# Shaping a nanobody against a Patescibacteria transcriptional regulator

Our target is a transcriptional regulator from the Patescibacteria group, possibly just one domain of the protein.

Target sequence: MTTLVRPSKSCILLKRLGRNIRRVRKQKTLSQYKLADLFHINRSYLAEVEKGKENPTVKFLYKIAKVMRVKVEELTENM

The binder is a nanobody, numbered sequentially along its chain rather than by an antibody scheme.

Starting design: QVQLVESGGGSVQAGGSLRLSCAASGSTIDDLIMAWFRQAPGKGREGVAVIDASSFYADAVKGRFTISQDNAKNTLYLQMNSLKPEDTAMYYCAAGDLGMSNKGLRDPDKYKYWGQGTQVTVSS

Folding the sequences together gives this model.
């Protein structure tokens, strides 16, 4: 068993998720600051999620999709 | 500003049941990650159960304890069945905001808000 296979796959999935969140946020013309404020979280946490450096909870994904007025499927595209 | 108040603790014989409640105020529990932790004398706090879209349990309580929440009453519950002396501990309700890592759900240091605890004592 190699550790490189497991961390590499997780990093790819988190980066794809973060890229999708950023894409949808920009499509809605929302700054990171404004979205984090509406969502009541630290802006730096949102920035780290968008960079694929944080592993968000499932509840986070459903709630941020609701705030941005999209379905969660749009956040998980091309994963 | 989030206040958590536990209730429902007490003494019970082994094999018995208790239901713990945690009344929350200052925020809607649906906007929080809600969890139960416990601490036995001389030990650290350990995670018991957490809700993140679905429920997760420590191995020691799986099948015996059930975490649930009632959003209308803004209250978190822990149903504890088939209690054992090893379950004796102070039980704490805890809450974190949605800016938590999924990998931190069992880490008490990741939770911002805590109740004062309710004692559960299970005698042989």
């Amino acid at each position: 068993m190699t550790t490189l296979v497991r961390p590499s796959k997780s990093c790819i999935l988190l980066k794809r998720l973060g890229r999708n969140i950023r894409r949808v946020r920009k499509q809605k013309t929302l700054s990171q600051y404004k979205l984090a404020d509406l969502f009541h979280i630290n802006r730096s946490y949102l920035a780290e999620v968008e960079k694929g450096k944080e592993n968000p909870t499932v509840k986070f994904l459903y709630k941020i999709a609701k705030v941005m007025r999209v379905k969660v499927e749009e956040l998980t595209e091309n994963m | 500003q989030v206040q958590l108040v536990e209730s429902g603790g007490g003494s019970v014989q082994a094999g018995g049941s208790l239901r713990l409640s945690c009344a929350a105020s200052g925020s809607t529990i649906d906007d929080l990650i809600m969890a139960w932790f416990r601490q036995a004398p001389g030990k650290g706090r350990e995670g018991v159960a957490v809700i993140d879209a679905s429920s997760f349990y420590a191995d020691a309580v799986k099948g015996r304890f059930t975490i649930s929440q009632d959003n209308a009453k803004n209250t978190l519950y822990l149903q504890m069945n088939s209690l054992k002396p090893e379950d004796t501990a102070m039980y704490y309700c805890a809450a974190g905001d949605l800016g938590m890592s999924n990998k931190g759900l069992r880490d008490p240091d990741k939770y911002k808000y805590w109740g004062q605890g309710t004692q559960v004592t299970v005698s042989s």

All structures here are computer models, and every effect on binding is predicted from them rather than measured.

The starting design sits against a target loop containing Asn55 and Thr57, and the following helix, which carries Val58, Lys59 and Lys63. In the binder's CDR1, Asp30 and Asp31 form salt bridges with Lys63, while Ile33 rests on Thr57 and Lys59. In CDR2, Asp52 hydrogen-bonds to the backbone of Val58 and Lys59. CDR3 lays Leu98 against the target's Phe39, Lys59 and Lys63, and uses its backbone to hydrogen-bond with Tyr45 and Asn55.

## 1. p.Asp30Asn

The p.Asp30Asn mutant is predicted to bind much as the starting design does. Binder Asp30 has a salt bridge with target Lys63 and a backbone hydrogen bond to Lys59, whereas neutral Asn30 only grazes Lys59. Neighboring Asp31 now leans on Lys63, which may compensate. The swap is not kept.

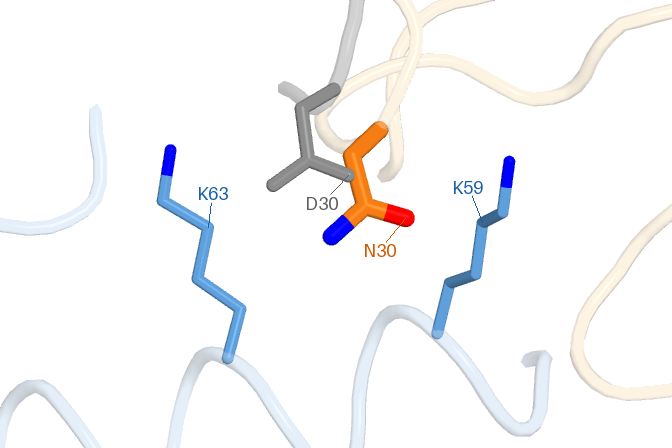
The p.Asp30Asn swap near Lys59 and Lys63, with the old side chain gray, the new one orange and target residues blue. In every panel, a dashed line is a polar contact in that particular model; the text follows the consensus of the predictions, so the two can differ.

## 2. p.Leu105Ile

With p.Leu105Ile in CDR3, the modelled association is on par with the starting design. Both side chains merely brush target Thr57, so moving the branch point probably matters little. Leucine stays.

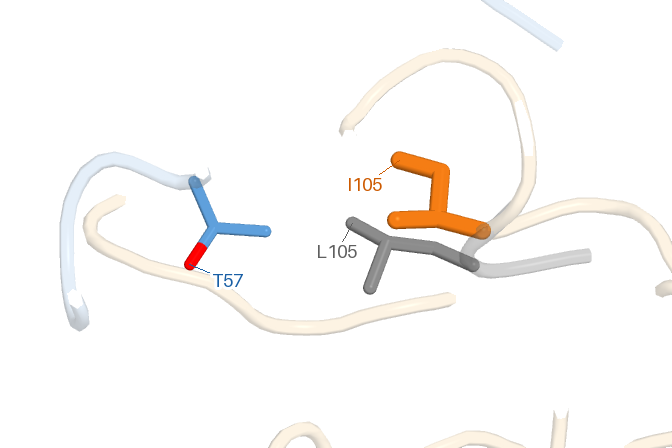
The p.Leu105Ile swap and target Thr57.

## 3. p.Asn102Ala

For p.Asn102Ala, the prediction is an increase in binding. Like the asparagine, this CDR3 alanine lies against target Asn55 and Thr57 and makes a backbone-to-backbone hydrogen bond with Asn55. The contacts don't explain the gain, though it may help to avoid burying a polar amide. This becomes the best design so far.

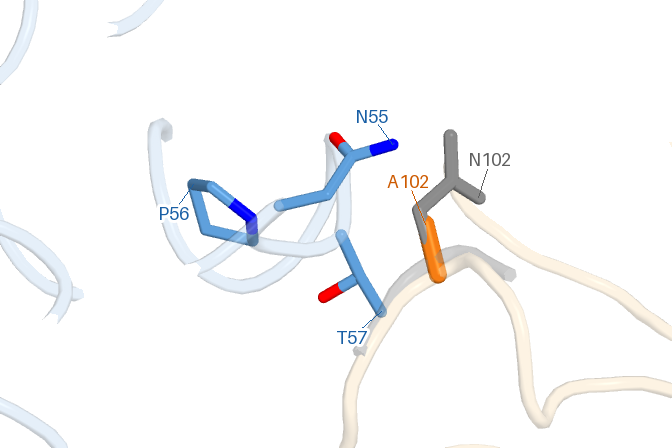
The p.Asn102Ala swap beside target Asn55, Pro56 and Thr57.

## 4. p.Ala53Leu

What p.Ala53Leu does to predicted binding is reduce it sharply. Ala53 in CDR2 nestles against target Val58, but with leucine the nanobody finds no reliable placement. There may be room for little more than a methyl group, so alanine stays.

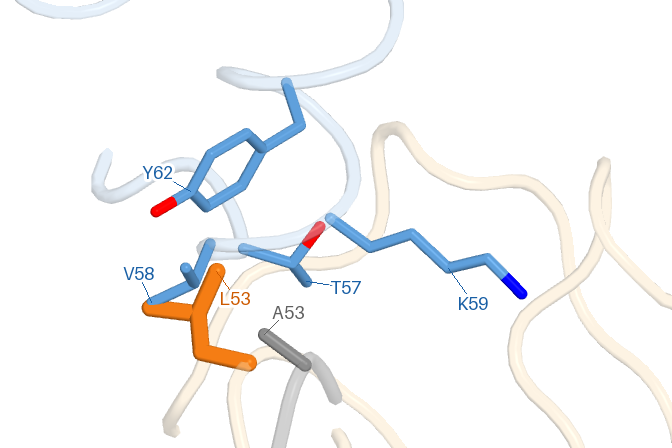
The p.Ala53Leu swap overlaid on the earlier pose, with target Thr57, Val58, Lys59 and Tyr62.

## 5. p.Lys103Asn

As a result of p.Lys103Asn, the binder is expected to gain affinity. The CDR3 lysine hardly reaches target Asn55, while asparagine settles against it and forms a hydrogen bond. Amides can both donate and accept such bonds, which plausibly makes them good partners. The swap joins Ala102 in the best design so far.

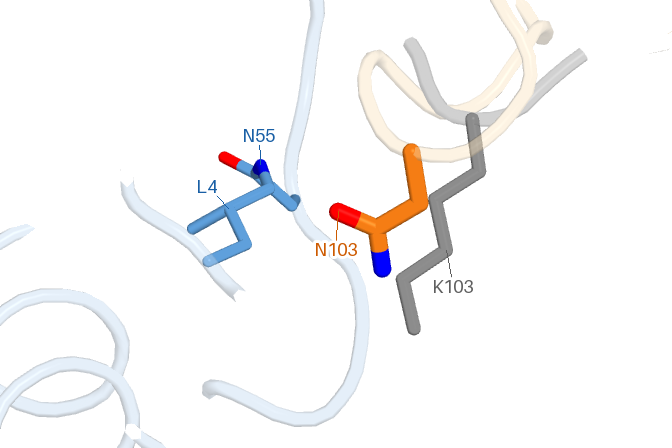
The p.Lys103Asn swap with target Leu4 and Asn55.

## 6. p.Leu98Ala

The p.Leu98Ala mutant has far lower predicted affinity than the best design so far. Binder Leu98 presses against target Lys59 and Lys63, whose long hydrocarbon stems offer a greasy surface. Alanine only skims Phe39, Thr57, Phe60 and Lys63, apparently too short to fill the space. Leucine is retained.

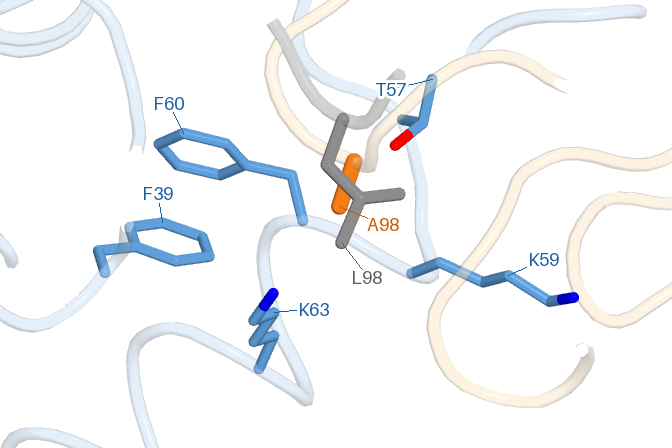
The p.Leu98Ala swap among target Phe39, Thr57, Lys59, Phe60 and Lys63.

## 7. p.Ser101Asp

The p.Ser101Asp mutant is predicted to bind far less avidly than the best design so far. Ser101 in CDR3 lightly touches target Tyr45, Glu54, Asn55 and Thr57, and the aspartate version has no dependable pose. A larger, negative side chain beside Glu54 could bring both crowding and repulsion. Serine stays.

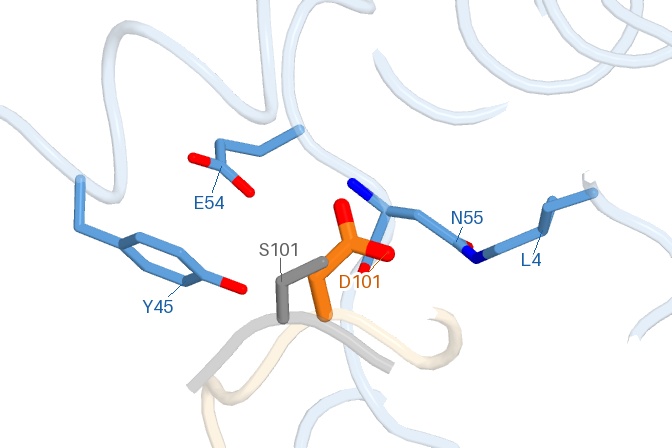
The p.Ser101Asp swap overlaid on the earlier pose, near target Tyr45, Glu54 and Asn55.

## 8. p.Leu32Tyr, p.Asp52Glu and p.Ser101Arg

For the binder carrying p.Leu32Tyr, p.Asp52Glu and p.Ser101Arg, the computed association is strongly disfavored. Beforehand, Leu32 bonds to target Lys59 through its backbone, Asp52 holds the backbone of Val58 and Lys59, and Ser101 sits near Glu54. Afterward, no convincing complex forms. Glutamate may overreach, or arginine may not fit, but the effects can't be separated. None is kept.

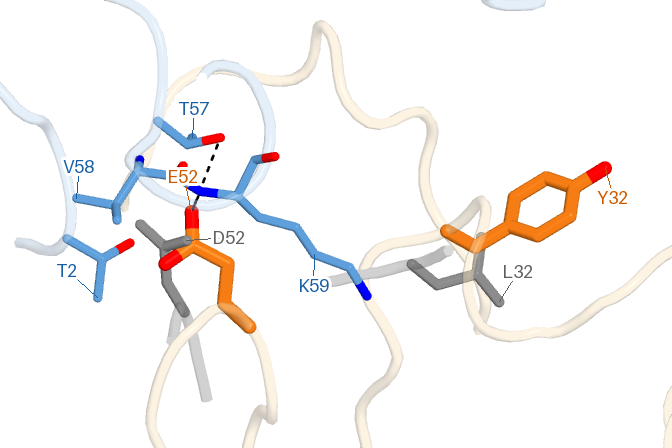
The p.Asp52Glu and p.Leu32Tyr swaps with target Thr57, Val58 and Lys59.

## 9. p.Asp52Tyr, p.Ala53Ile and p.Ala102Met

Combining p.Asp52Tyr, p.Ala53Ile and p.Ala102Met gives a large decrease in predicted binding. The original residues all lie close against the target stretch from Asn55 to Lys59, and with their bulkier replacements the placement becomes uncertain. Crowding is plausible, though no single swap can be blamed. All three are dropped.

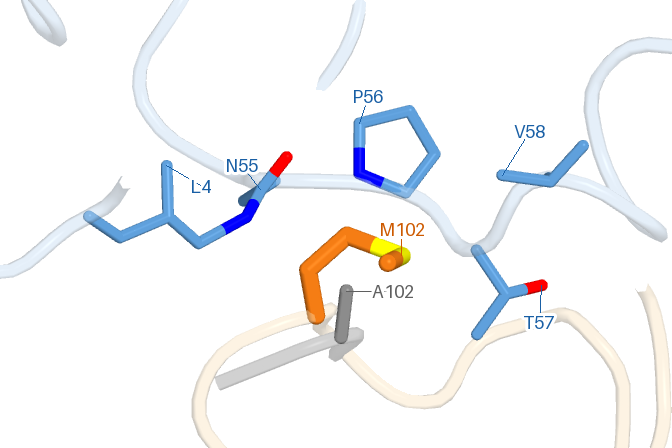
The p.Ala102Met swap overlaid on the earlier pose, beside target Asn55, Pro56, Thr57 and Val58.

## 10. p.Asp52Ser

The expected effect of p.Asp52Ser is to weaken binding severely. Binder Asp52 rests on target Thr57 and Val58 and hydrogen-bonds to the backbone of Val58 and Lys59, while the serine mutant has no trustworthy pose. Backbone NH groups at the start of a helix welcome a carboxylate, and short, neutral serine probably cannot stand in. Aspartate stays.

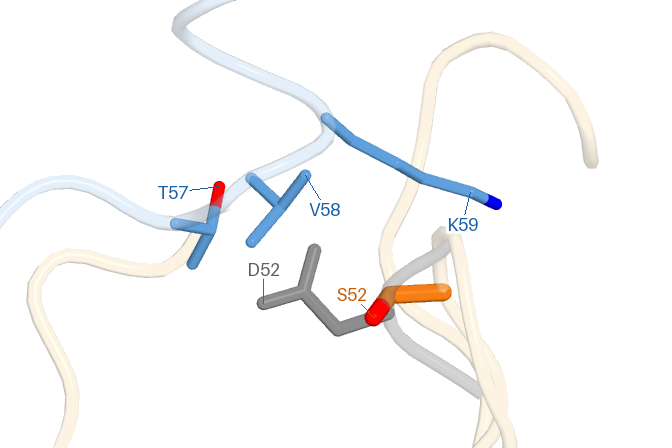
The p.Asp52Ser swap overlaid on the earlier pose, with target Thr57, Val58 and Lys59.

## 11. p.Ile33Arg, p.Ser101Pro and p.Asn103Thr

With p.Ile33Arg, p.Ser101Pro and p.Asn103Thr together, much of the predicted affinity is lost. The swaps replace the isoleucine lying on target Thr57 and Lys59, the serine near Glu54 and the amide bonded to Asn55, and no clear docking results. Arginine could repel Lys59, proline could distort CDR3, or threonine could miss Asn55. The set is discarded.

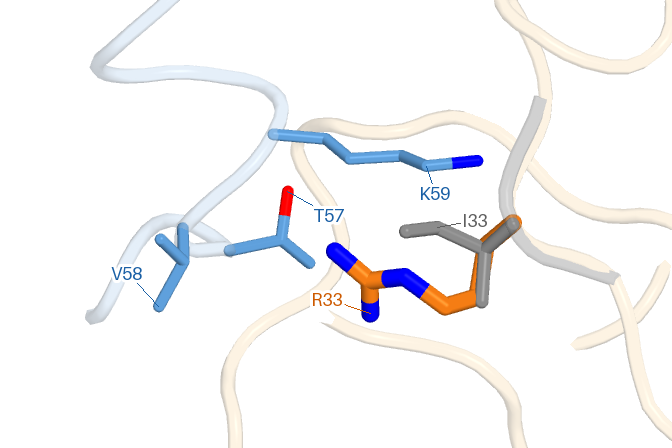
The p.Ile33Arg swap overlaid on the earlier pose, with target Thr57, Val58 and Lys59.

## 12. p.Leu98Asn

Modelled affinity for p.Leu98Asn is far lower than for the best design so far. Binder Leu98 lies along target Lys59 and Lys63, but asparagine, similar in size and polar, yields no settled pose. Together with the alanine mutant, this suggests the position needs both bulk and hydrophobicity. Leucine remains.

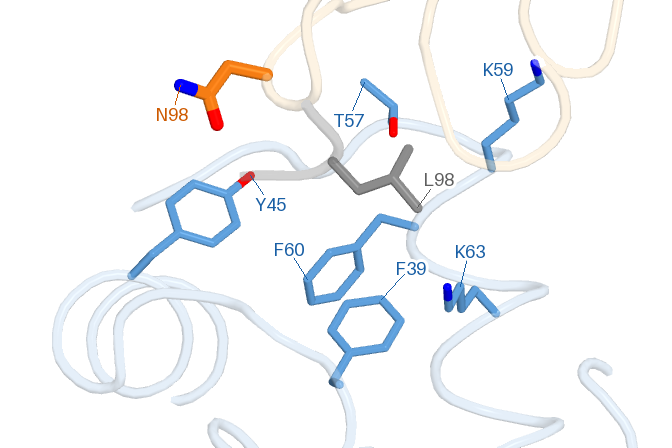
The p.Leu98Asn swap overlaid on the earlier pose, near target Phe39, Lys59, Phe60 and Lys63.

## 13. p.Leu32Glu

The p.Leu32Glu mutant is expected to bind less avidly than the best design so far. This CDR1 position keeps its backbone hydrogen bond to target Lys59, and binder Leu98 even gains contact with Phe60, so the contacts don't account for the loss. Perhaps a charged side chain supports the loop less well. The swap is dropped.

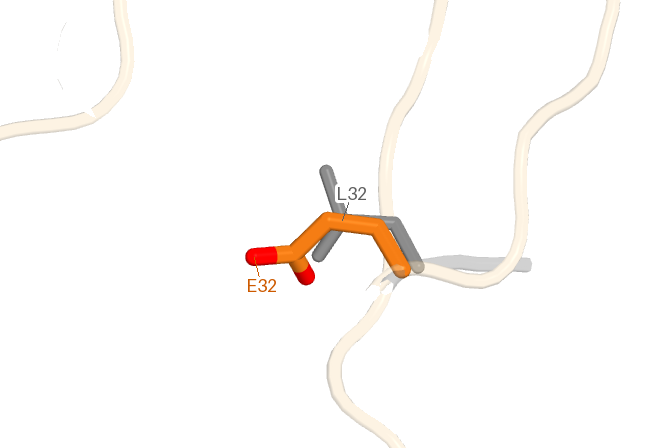
The p.Leu32Glu swap, with no target residue close enough to draw.

## 14. p.Asn103Tyr

For the binder carrying p.Asn103Tyr, the predicted association is heavily disfavored. Asparagine's snug, hydrogen-bonded contact with target Asn55 gives way to glancing contacts with Met1 and Thr3. The ring seems too large to take the amide's place, so asparagine stays.

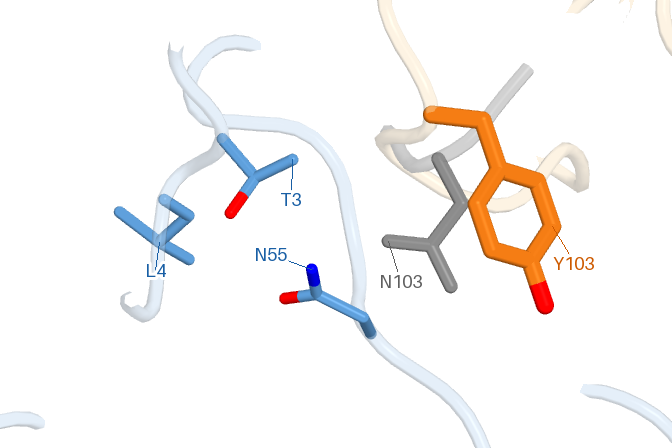
The p.Asn103Tyr swap with target Thr3, Leu4 and Asn55.

## 15. p.Asp97Lys, p.Gly99Ala and p.Gly104His

The CDR3 trio of p.Asp97Lys, p.Gly99Ala and p.Gly104His brings an increase in computed binding. Gly99 only grazes target Ile41 and Tyr45, whereas alanine sits firmly against both. Binder Leu98 also gains a backbone hydrogen bond to Thr57. Positions 97 and 104 make no lasting target contact before or after.

The added methyl is a tempting explanation, but the other swaps could be shaping the loop. All three enter the best design so far.

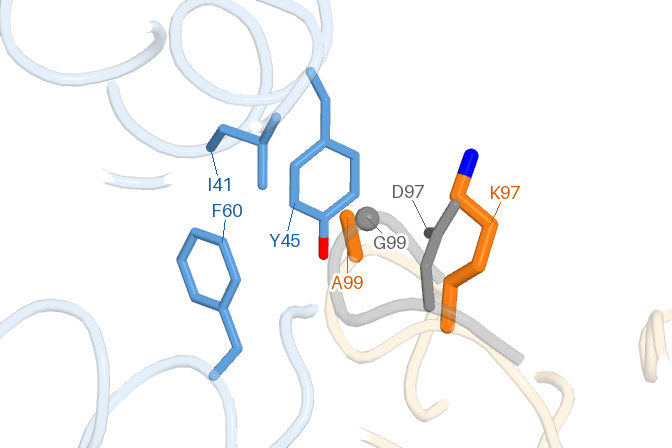
The p.Gly99Ala and p.Asp97Lys swaps with target Ile41, Tyr45 and Phe60.

## 16. p.Asp30Asn, p.Leu32Tyr and p.Arg106Phe

Together, p.Asp30Asn, p.Leu32Tyr and p.Arg106Phe improve predicted binding. Binder positions 30 and 32 keep their backbone hydrogen bonds to target Lys59, though position 30 gives up its salt bridge with Lys63. Position 106 in CDR3 has no persistent target contact either way. Elsewhere in the binder, Ala99 gains contact with Phe60 and Ile29 loses a backbone hydrogen bond to Lys59.

These mixed changes don't clearly explain the gain, and p.Asp30Asn alone was neutral in the starting design. All three are carried forward.

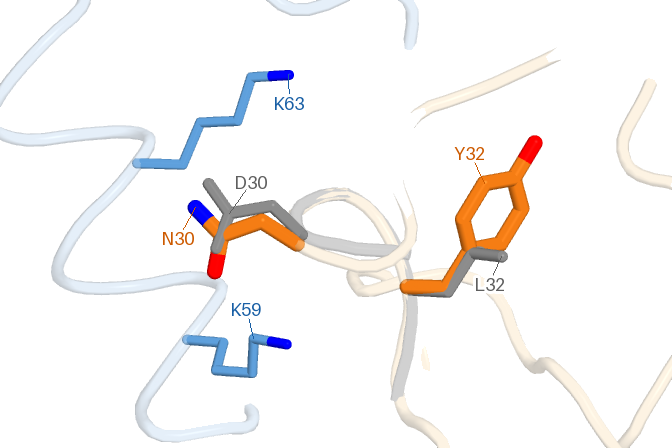
The p.Asp30Asn and p.Leu32Tyr swaps with target Lys59 and Lys63.

## The final design

This last mutant is the best overall, predicted to bind far better than the start, although its modelled interface is only moderately certain.

Final design: QVQLVESGGGSVQAGGSLRLSCAASGSTINDYIMAWFRQAPGKGREGVAVIDASSFYADAVKGRFTISQDNAKNTLYLQMNSLKPEDTAMYYCAAGKLAMSANHLFDPDKYKYWGQGTQVTVSS

It carries p.Asp30Asn, p.Leu32Tyr, p.Asp97Lys, p.Gly99Ala, p.Asn102Ala, p.Lys103Asn, p.Gly104His and p.Arg106Phe.

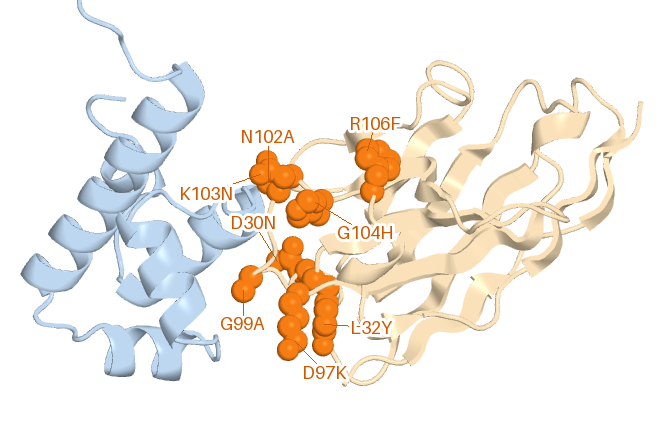
The whole final complex, with the target pale blue, the binder pale orange and side chains that differ from the start as orange spheres.

## What this target wants

The predictions favor two anchors on the binder: an aspartate at 52 to meet the backbone of target Val58 and Lys59, and a leucine at 98 to fill the hydrophobic surface of Lys59, Phe60 and Lys63.

Around them, the models prefer compact side chains. Alanine suits position 53 against target Val58 and position 102 against Asn55 and Thr57. It also fits at 99 against Ile41, Tyr45 and Phe60, though that swap was never tested alone. Small polar residues serve the target's loop, with binder Ser101 hydrogen-bonding to Glu54 in the final model and Asn103 to Asn55.

CDR1 holds target Lys59 through backbone hydrogen bonds and Ile33, while Asp31 pairs with Lys63. The second acid, at position 30, appears dispensable.

The predictions argue against adding bulk at 53 or 103, placing an acid at 32 or 101, shrinking Leu98 or making it polar, and giving up Asp52.